# Editing a nanobody against YtxJ

The surface this nanobody covers on YtxJ, a bacterial bacillithiol system redox-active protein, is mostly exposed strand. It offers nonpolar side chains and backbone groups available for hydrogen bonding, with charged residues nearby.

Target sequence: MNPIDLTERNLPENCYLFKHSTACPVSHGAAEEVKKGSFNLPLYWVNVIQQRDLSNWVAEKYQVKHESPQLILIKENKPVQVWNHREIYLENFTV

Starting nanobody: DVQLVESGGGLVQPGGSLRLSCAASESPVSDYNMAWYRQGPGEQRELVAVIYKNDDLYYADSVKGRFTISRDNAKNMVYLLMSNLRPEDTAVYYCNRLFGKPWGQGTQVTVSS

Predicted structure:
Amino acid sequence: MNPIDLTERNLPENCYLFKHSTACPVSHGAAEEVKKGSFNLPLYWVNVIQQRDLSNWVAEKYQVKHESPQLILIKENKPVQVWNHREIYLENFTV
Amino acid sequence: DVQLVESGGGLVQPGGSLRLSCAASESPVSDYNMAWYRQGPGEQRELVAVIYKNDDLYYADSVKGRFTISRDNAKNMVYLLMSNLRPEDTAVYYCNRLFGKPWGQGTQVTVSS
């Protein structure tokens, strides 16, 4: 799956959003799991350190407690599933 | 923190209807995004419906048009009205805050001839 870098305060109604950091081994492992995934929706990525304003906007817009790494499933502009930290495994994405 | 008890499950024929109830205590349901989940035999638990604090609604595709989630803040209750039930709706149904833990006992819904 080829992720789309988040560059502005705008996300599709239906998508995945992945929050990641280059400074954390847990985030690297989670990133590898997400890349293996076969998602039926666009997958967006945001760097929580380098793109802090966008990362904070996501937490505010969807009212999801910020975590890193974090994968959020958004359906109809609503957060419907969240995976944090070690929950980010390929087998957990089938829900 | 909010304490939740599910009820209203039972045996129903295909095409039937059932209303599940979620009685809340300790905190108002209006403070949370409230959700129904279900877990079928041998399945992982899945999200069924959400009622958000701003009254927006979400339904899983498998139940859209058949299930209705609602909330009564005065009675501190959340409901799931299930219509046109199918055998694949057979599951233990759980009420929780969206993304909440831990899980309660749930209420069993069985759809069978």
């Amino acid at each position: 799956m080829n992720p789309i870098d988040l560059t502005e305060r705008n996300l599709p109604e239906n998508c995945y959003l992945f929050k990641h950091s280059t400074a954390c081994p847990v985030s690297h492992g989670a990133a590898e799991e997400v890349k293996k995934g076969s998602f039926n929706l666009p997958l967006y990525w945001v760097n929580v350190i380098q793109q802090r304003d966008l990362s904070n906007w996501v937490a505010e817009k969807y009212q999801v407690k910020h975590e890193s790494p974090q994968l959020i499933l958004i359906k109809e502009n609503k957060p419907v599933q969240v995976w944090n930290h070690r929950e980010i495994y390929l087998e957990n994405f089938t829900v | 923190d909010v304490q939740l008890v599910e009820s209203g499950g039972g045996l129903v024929q295909p095409g039937g209807s059932l209303r599940l109830s979620c009685a809340a205590s300790e905190s108002p349901v209006s403070d949370y995004n409230m959700a129904w989940y279900r877990q079928g035999p041998g399945e992982q638990r899945e999200l069924v419906a959400v009622i958000y604090k701003n009254d927006d609604l979400y339904y899983a595709d498998s139940v859209k048009g058949r299930f209705t989630i609602s909330r009564d803040n005065a009675k501190n209750m959340v409901y799931l009205l299930m219509s046109n039930l199918r055998p694949e709706d057979t599951a233990v149904y759980y009420c929780n805050r969206l993304f909440g833990k831990p899980w309660g006992q749930g209420t069993q819904v069985t759809v069978s001839s």

Numbering runs sequentially along each chain, not by an antibody scheme. All structures and binding outcomes here are computed, and none has been measured.

Initially, the binder's CDR2 loop uses Tyr52, Asp56 and Tyr58 to cover the target between Lys75 and Val80, while Phe99 in CDR3 lies along target Pro79 through Val82. Binder Lys64 and Lys101 form salt bridges with target Glu76 and Glu87, respectively. Each variant is built from, and compared with, the best design so far, called the template.

## p.Gly100Val

The predicted effect of p.Gly100Val is that binding gets stronger. Neither residue makes steady contact from this CDR3 position, and binder Asp56 stops packing against target Lys78, so contacts do not explain the gain. Valine may restrain a loop that glycine leaves flexible. This variant becomes the template.

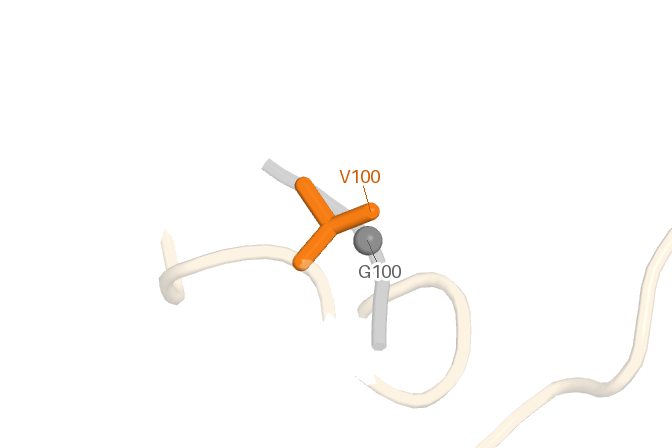
The p.Gly100Val site, with no target residue close enough to draw; close-ups show old side chains in gray, new ones in orange and target residues in blue. Only one of the repeated predictions is pictured each time, with dashes for its possible hydrogen bonds; a bond that most other predictions lack is treated as absent in the text.

## p.Tyr52Glu/p.Phe99Tyr

Against the template, the p.Tyr52Glu/p.Phe99Tyr variant loses heavily on predicted affinity, with no reliable placement on the target. Binder Tyr52 normally rests against target Lys78 and Pro79 and hydrogen-bonds to the Pro79 backbone. Glutamate may be a poor substitute for that ring, but either edit could be responsible.

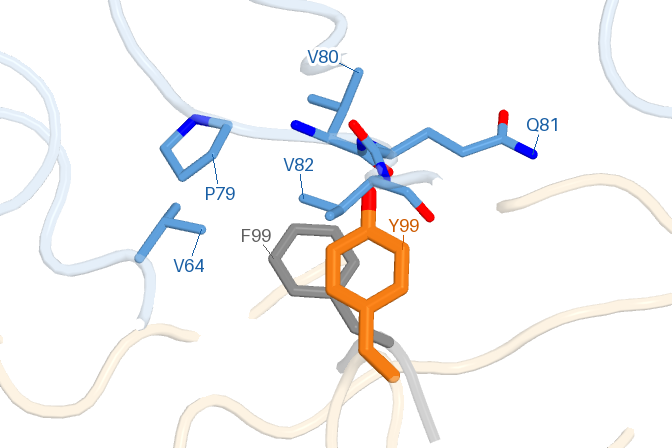
p.Phe99Tyr overlaid on the template's pose, beside target Val64 and Pro79 through Val82.

## p.Tyr58Val/p.Phe99Tyr

For p.Tyr58Val/p.Phe99Tyr, the model expects binding to fall sharply, and the pose is uncertain. Binder Tyr58 spans target Lys75, Glu76 and Val80, probably too broad a patch for valine, though this pair does not isolate that edit.

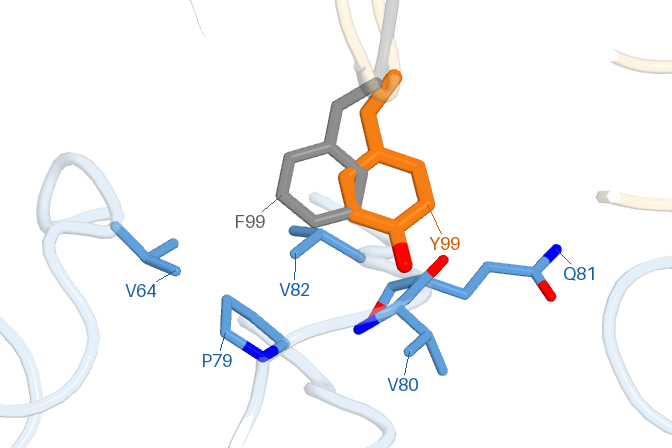
p.Phe99Tyr superimposed on the template's pose, near target Val64, Val80 and Val82.

## p.Leu57Ile/p.Tyr58Met

With p.Leu57Ile/p.Tyr58Met, predicted affinity drops steeply and no convincing complex emerges. Binder Leu57 only grazes target Lys78, so replacing the flat ring at 58 with a flexible chain is the more plausible cause.

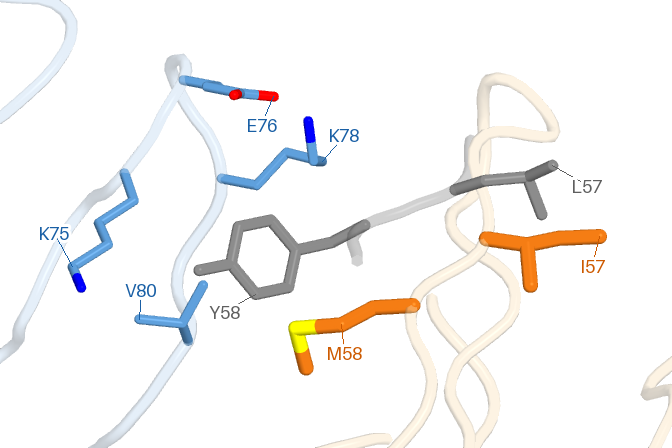
p.Leu57Ile/p.Tyr58Met with target Lys75, Glu76, Lys78 and Val80.

## p.Tyr52Phe/p.Leu57Ile

The predicted effect of p.Tyr52Phe/p.Leu57Ile is that binding gets much weaker, without a dependable pose. Phenylalanine keeps the ring but lacks the hydroxyl that can bond to the target's Pro79 backbone. That may matter, although isoleucine's branching could also disturb CDR2.

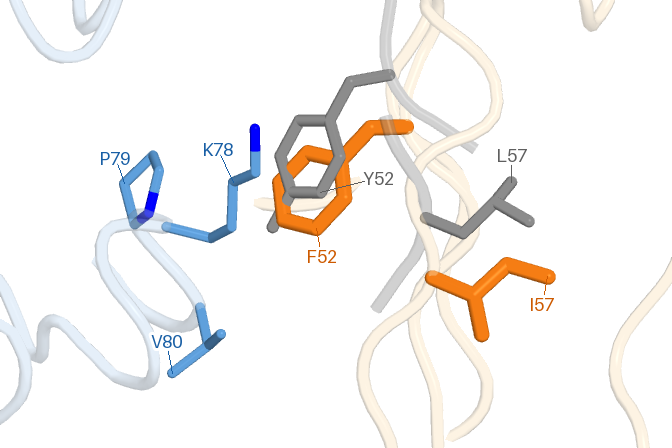
p.Tyr52Phe/p.Leu57Ile with target Lys78, Pro79 and Val80.

## p.Leu98Ile/p.Phe99Tyr

Against the template, p.Leu98Ile/p.Phe99Tyr wins by a wide margin on predicted affinity, and the pose shifts. Where Leu98 only brushed target Pro79 and Val80, Ile98 packs against both and makes backbone hydrogen bonds with Gln81 and Val82. Binder residue 99 moves from the Pro79–Val82 stretch to target Val64 and Val82, hydrogen-bonding to the Lys65 backbone. The binder's framework Tyr37 also engages target Val80, Gln81 and Thr94.

Isoleucine favors extended backbone, which may help CDR3 pair with the target strand, while tyrosine adds a hydrogen-bonding group. The credit is shared, and both edits enter the template.

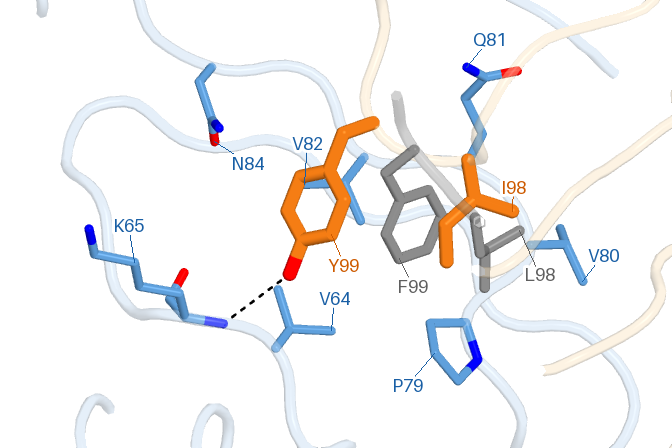
p.Leu98Ile/p.Phe99Tyr with target Val64, Lys65 and Pro79 through Val82.

## p.Arg97Thr/p.Val100Lys

For p.Arg97Thr/p.Val100Lys, the model expects binding to hold about level. Threonine gives up Arg97's glancing contact with target Gln81. In the shifted template, binder Val100 packs against target Gln81 and Trp83 and pairs with the Val82 backbone. Lysine keeps the pairing and Trp83, and reaches target Asn92 and the backbone of Thr94 and Val95. Binder Tyr37, however, trades its earlier contacts for target Val95. Gains and losses seem to cancel, and the template stays.

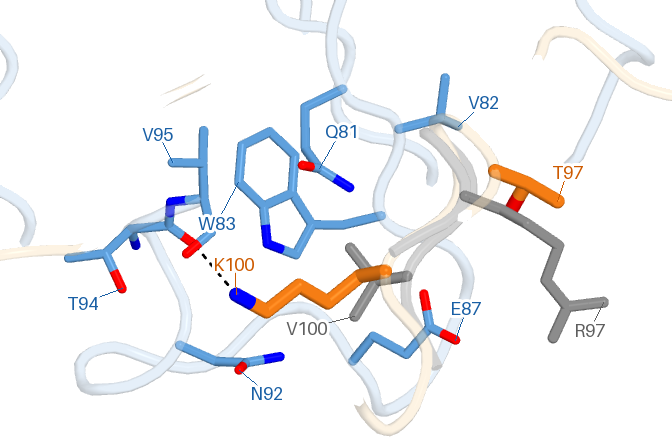
p.Arg97Thr/p.Val100Lys with target Gln81, Val82, Trp83, Asn92, Thr94 and Val95.

## p.Ile98Ser/p.Tyr99Phe

Once p.Ile98Ser/p.Tyr99Phe is introduced, predicted affinity plunges and the binder has no clear position. Serine offers little nonpolar surface to target Pro79 and Val80, and phenylalanine has no hydroxyl for the Lys65 backbone. Either loss could unsettle CDR3.

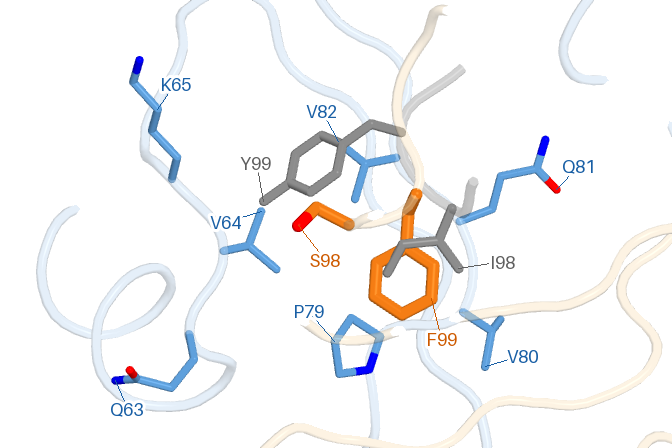
p.Ile98Ser/p.Tyr99Phe with target Val64, Lys65, Pro79, Val80 and Val82.

## p.Tyr52Arg/p.Val100Phe

The expected effect of p.Tyr52Arg/p.Val100Phe is that binding gets far weaker, with the pose unresolved. Arginine would bring positive charge near target Lys78, and a rigid phenyl ring may fit poorly where valine meets target Gln81 and Trp83. The two effects cannot be separated.

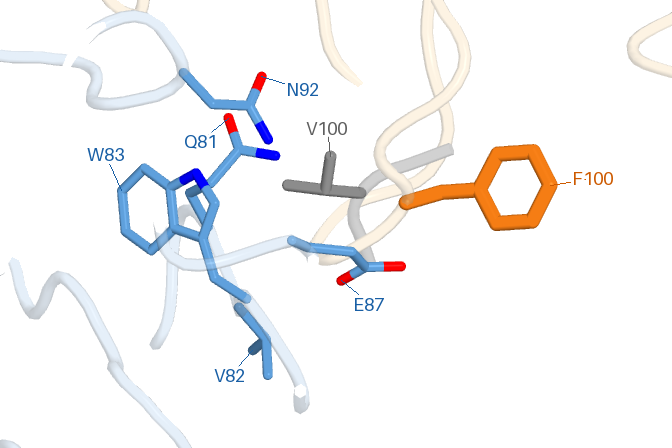
p.Val100Phe overlaid on the template's pose, near target Gln81, Val82 and Trp83.

## p.Ile98Phe/p.Val100Gly

Against the template, p.Ile98Phe/p.Val100Gly loses badly on predicted affinity, and the pose moves. Phe98 still packs against target Pro79 and Val80, but neither edited residue bonds to the Val82 backbone. Gly100 makes no steady contact, and binder Tyr37 loses its partners. Nonpolar packing alone apparently cannot replace the strand pairing.

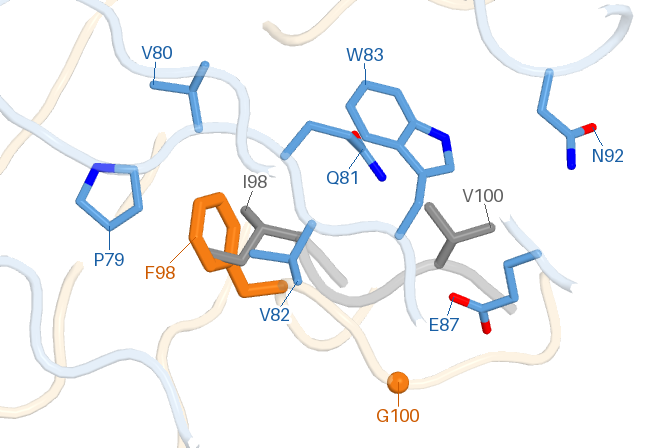
p.Ile98Phe/p.Val100Gly with target Pro79 through Trp83.

## p.Tyr52Asp

For p.Tyr52Asp, the model expects a large fall in binding and finds no trustworthy pose. This single edit isolates position 52. A negative charge near target Lys78 seems not to compensate for losing the ring and its bond to the Pro79 backbone.

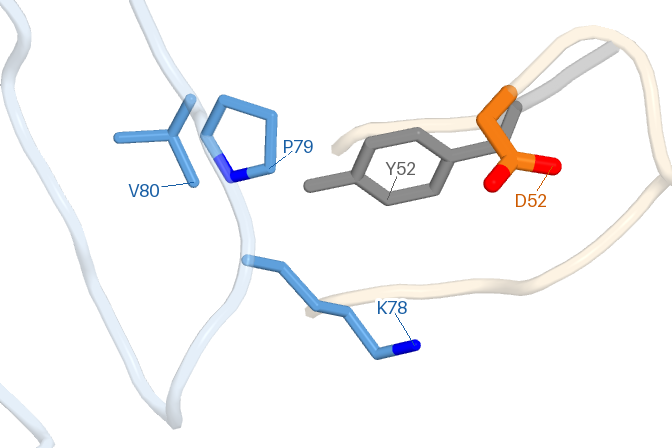
p.Tyr52Asp overlaid on the template's pose, with target Lys78, Pro79 and Val80.

## p.Asn33Ser/p.Tyr58Phe

With p.Asn33Ser/p.Tyr58Phe, predicted affinity rises. Phe58 covers the same target Lys75, Glu76 and Val80 as tyrosine, so the hydroxyl appears dispensable. Position 33 in CDR1 has no steady contact before or after. Binder Arg45 loses a hydrogen bond to target Asn92, and Ile98 its packing against target Pro79, leaving the improvement unexplained. Both edits are carried forward.

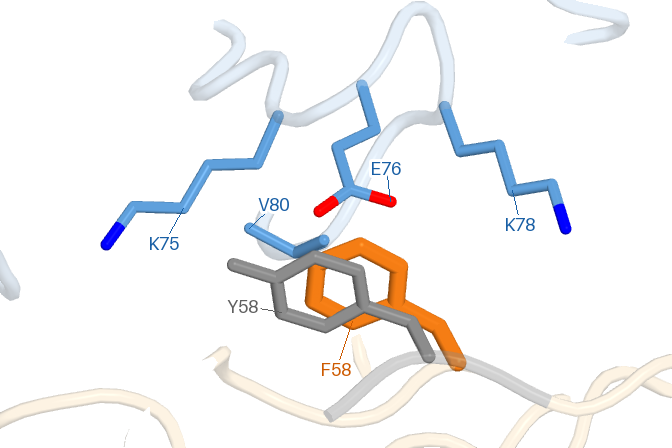
p.Tyr58Phe with target Lys75, Glu76, Lys78 and Val80.

## p.Leu57Tyr/p.Phe58Trp

The computed effect of p.Leu57Tyr/p.Phe58Trp is that binding weakens greatly, with no credible docking. Tryptophan may be too bulky for Phe58's place against target Lys75, Glu76 and Val80, or the enlarged residue 57 may distort CDR2.

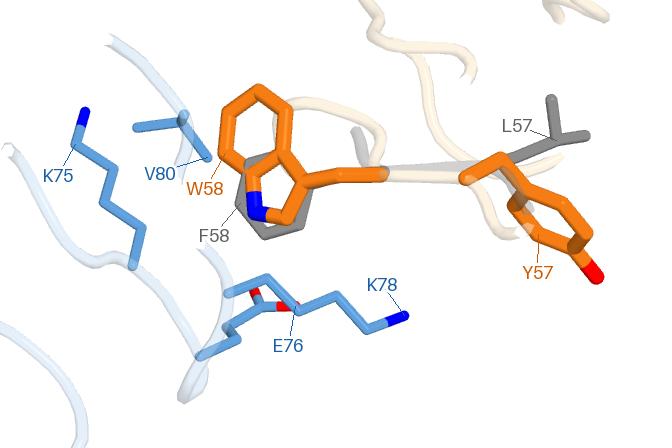
p.Leu57Tyr/p.Phe58Trp with target Lys75, Glu76, Lys78 and Val80.

## p.Phe58Val

Against the template, p.Phe58Val falls far behind on predicted affinity and yields no settled pose. Valine is also nonpolar, so this lone edit suggests that covering target Lys75, Glu76 and Val80 takes a ring's reach and shape.

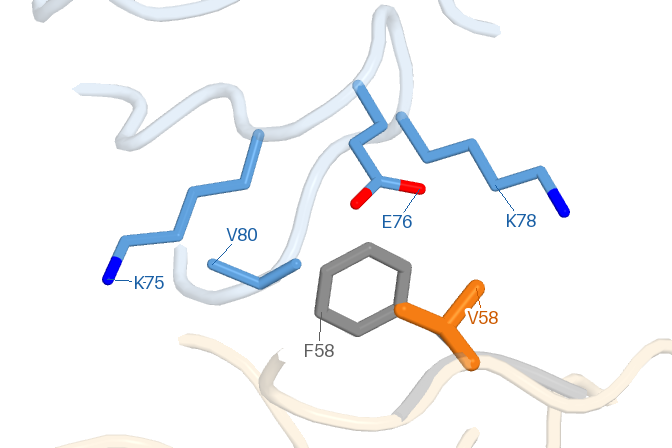
p.Phe58Val overlaid on the template's pose, with target Lys75, Glu76, Lys78 and Val80.

## p.Val29Phe/p.Arg97Tyr

For p.Val29Phe/p.Arg97Tyr, the model expects binding to rise. Position 29 in CDR1 still makes no steady contact, and Tyr97 skims target Gln81 just as arginine does. The contacts offer no explanation, though the new rings might support the binder's own loops. This variant becomes the template.

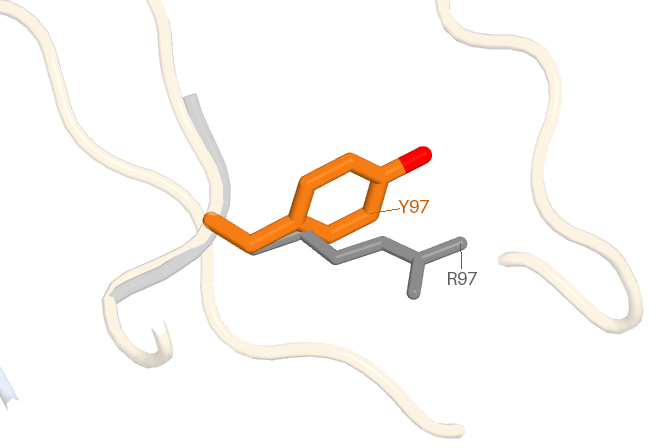
The p.Arg97Tyr site, with no target residue near enough to draw.

## p.Phe58Tyr/p.Val100Gly

When p.Phe58Tyr/p.Val100Gly is applied, predicted affinity falls steeply. Tyr58 keeps the same target partners. Gly100, however, loses valine's packing against target Gln81, Trp83 and Glu87 and its backbone bond with Val82. Binder Tyr99 also lets go of the target's Lys65 backbone, and binder Trp103 of target Gln81. The loosened CDR3 makes glycine the likelier cause.

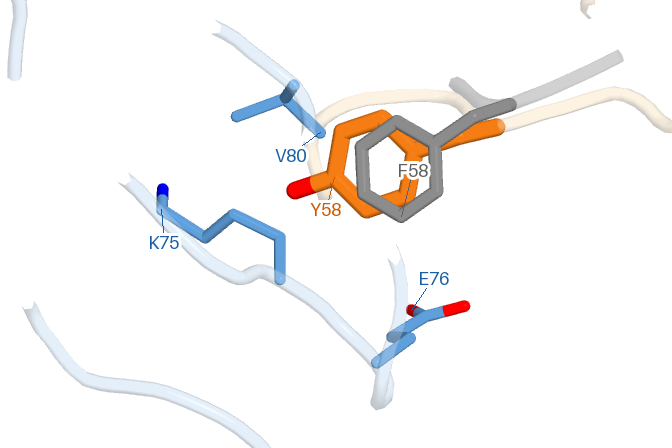
p.Phe58Tyr with target Lys75, Glu76 and Val80.

## p.Ile98Lys/p.Val100Gln

The predicted effect of p.Ile98Lys/p.Val100Gln is greatly weakened binding, with no reliable pose. Both residues that pair with target Val82 become long and polar. Since position 100 has already accommodated lysine, a charge against nonpolar target Val80 at position 98 is the stronger suspect.

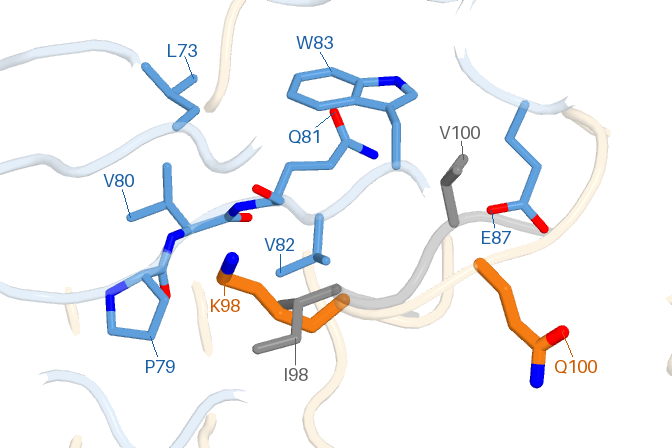
p.Ile98Lys/p.Val100Gln overlaid on the template's pose, with target Pro79 through Trp83 and Glu87.

## p.Phe58Gln/p.Ile98Thr

Against the template, p.Phe58Gln/p.Ile98Thr loses heavily on predicted affinity, and its placement is doubtful. Both original side chains pack against target Val80. Threonine keeps isoleucine's branching, but together the edits probably strip too much nonpolar cover from that residue.

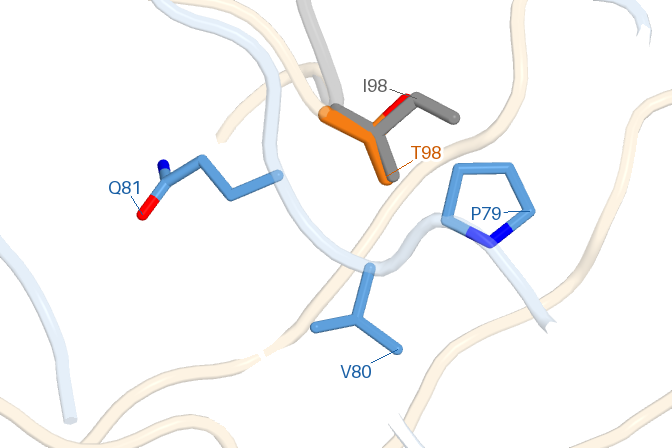
p.Ile98Thr overlaid on the template's pose, with target Pro79, Val80 and Gln81.

## p.Tyr52Ile/p.Tyr99Ile

For p.Tyr52Ile/p.Tyr99Ile, the model expects binding to drop sharply and cannot place the binder with confidence. The two tyrosines hydrogen-bond to the target backbone at Pro79 and Lys65, respectively. Isoleucine's side chain can make neither bond, which may explain the loss.

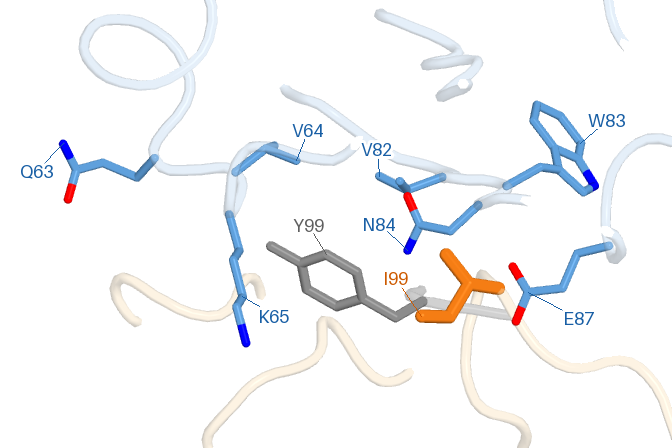
p.Tyr99Ile with target Gln63, Val64, Lys65 and Val82.

## The resulting design

The best design carries p.Val29Phe/p.Asn33Ser/p.Tyr58Phe/p.Arg97Tyr/p.Leu98Ile/p.Phe99Tyr/p.Gly100Val. It is predicted to bind far more strongly than the starting nanobody, with a confidently modelled interface.

Final sequence: DVQLVESGGGLVQPGGSLRLSCAASESPFSDYSMAWYRQGPGEQRELVAVIYKNDDLFYADSVKGRFTISRDNAKNMVYLLMSNLRPEDTAVYYCNYIYVKPWGQGTQVTVSS

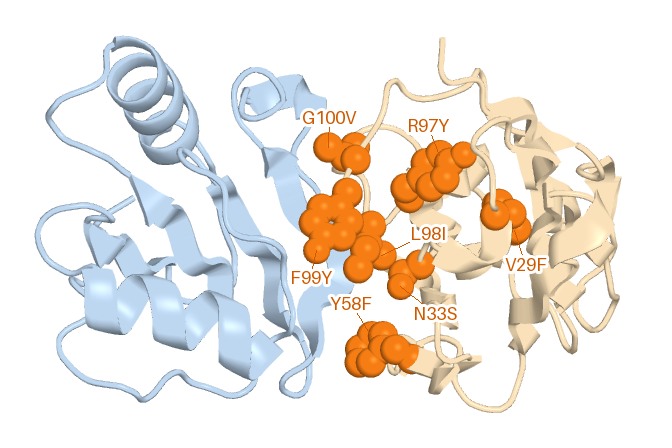
The whole final complex, with the target pale blue, the binder pale orange and side chains that differ from the start as orange spheres.

## What YtxJ wants from a binder

The predictions favor a CDR3 that pairs with the target backbone at Val82 through binder positions 98 and 100. They favor isoleucine at 98, covering target Val80, and tyrosine at 99, packing against target Val64 and Val82 and bonding to the Lys65 backbone. Valine suits position 100, although lysine ties with it when paired with Thr97.

In CDR2, they favor tyrosine at 52, for target Lys78 and the Pro79 backbone, and phenylalanine or tyrosine at 58, across target Lys75, Glu76 and Val80. Around this core, binder Tyr37, Leu47, Val50 and Trp103 help enclose target Val80 and Gln81, while binder Asp56 and Lys64 form salt bridges with target Lys78 and Glu76.

The predictions most directly discourage aspartate at 52, valine at 58 and glycine at 100. Paired edits also argue, less firmly, against other replacements of Tyr52, tryptophan or flexible chains at 58, polar or aromatic residues at 98, and removing the hydroxyl at 99.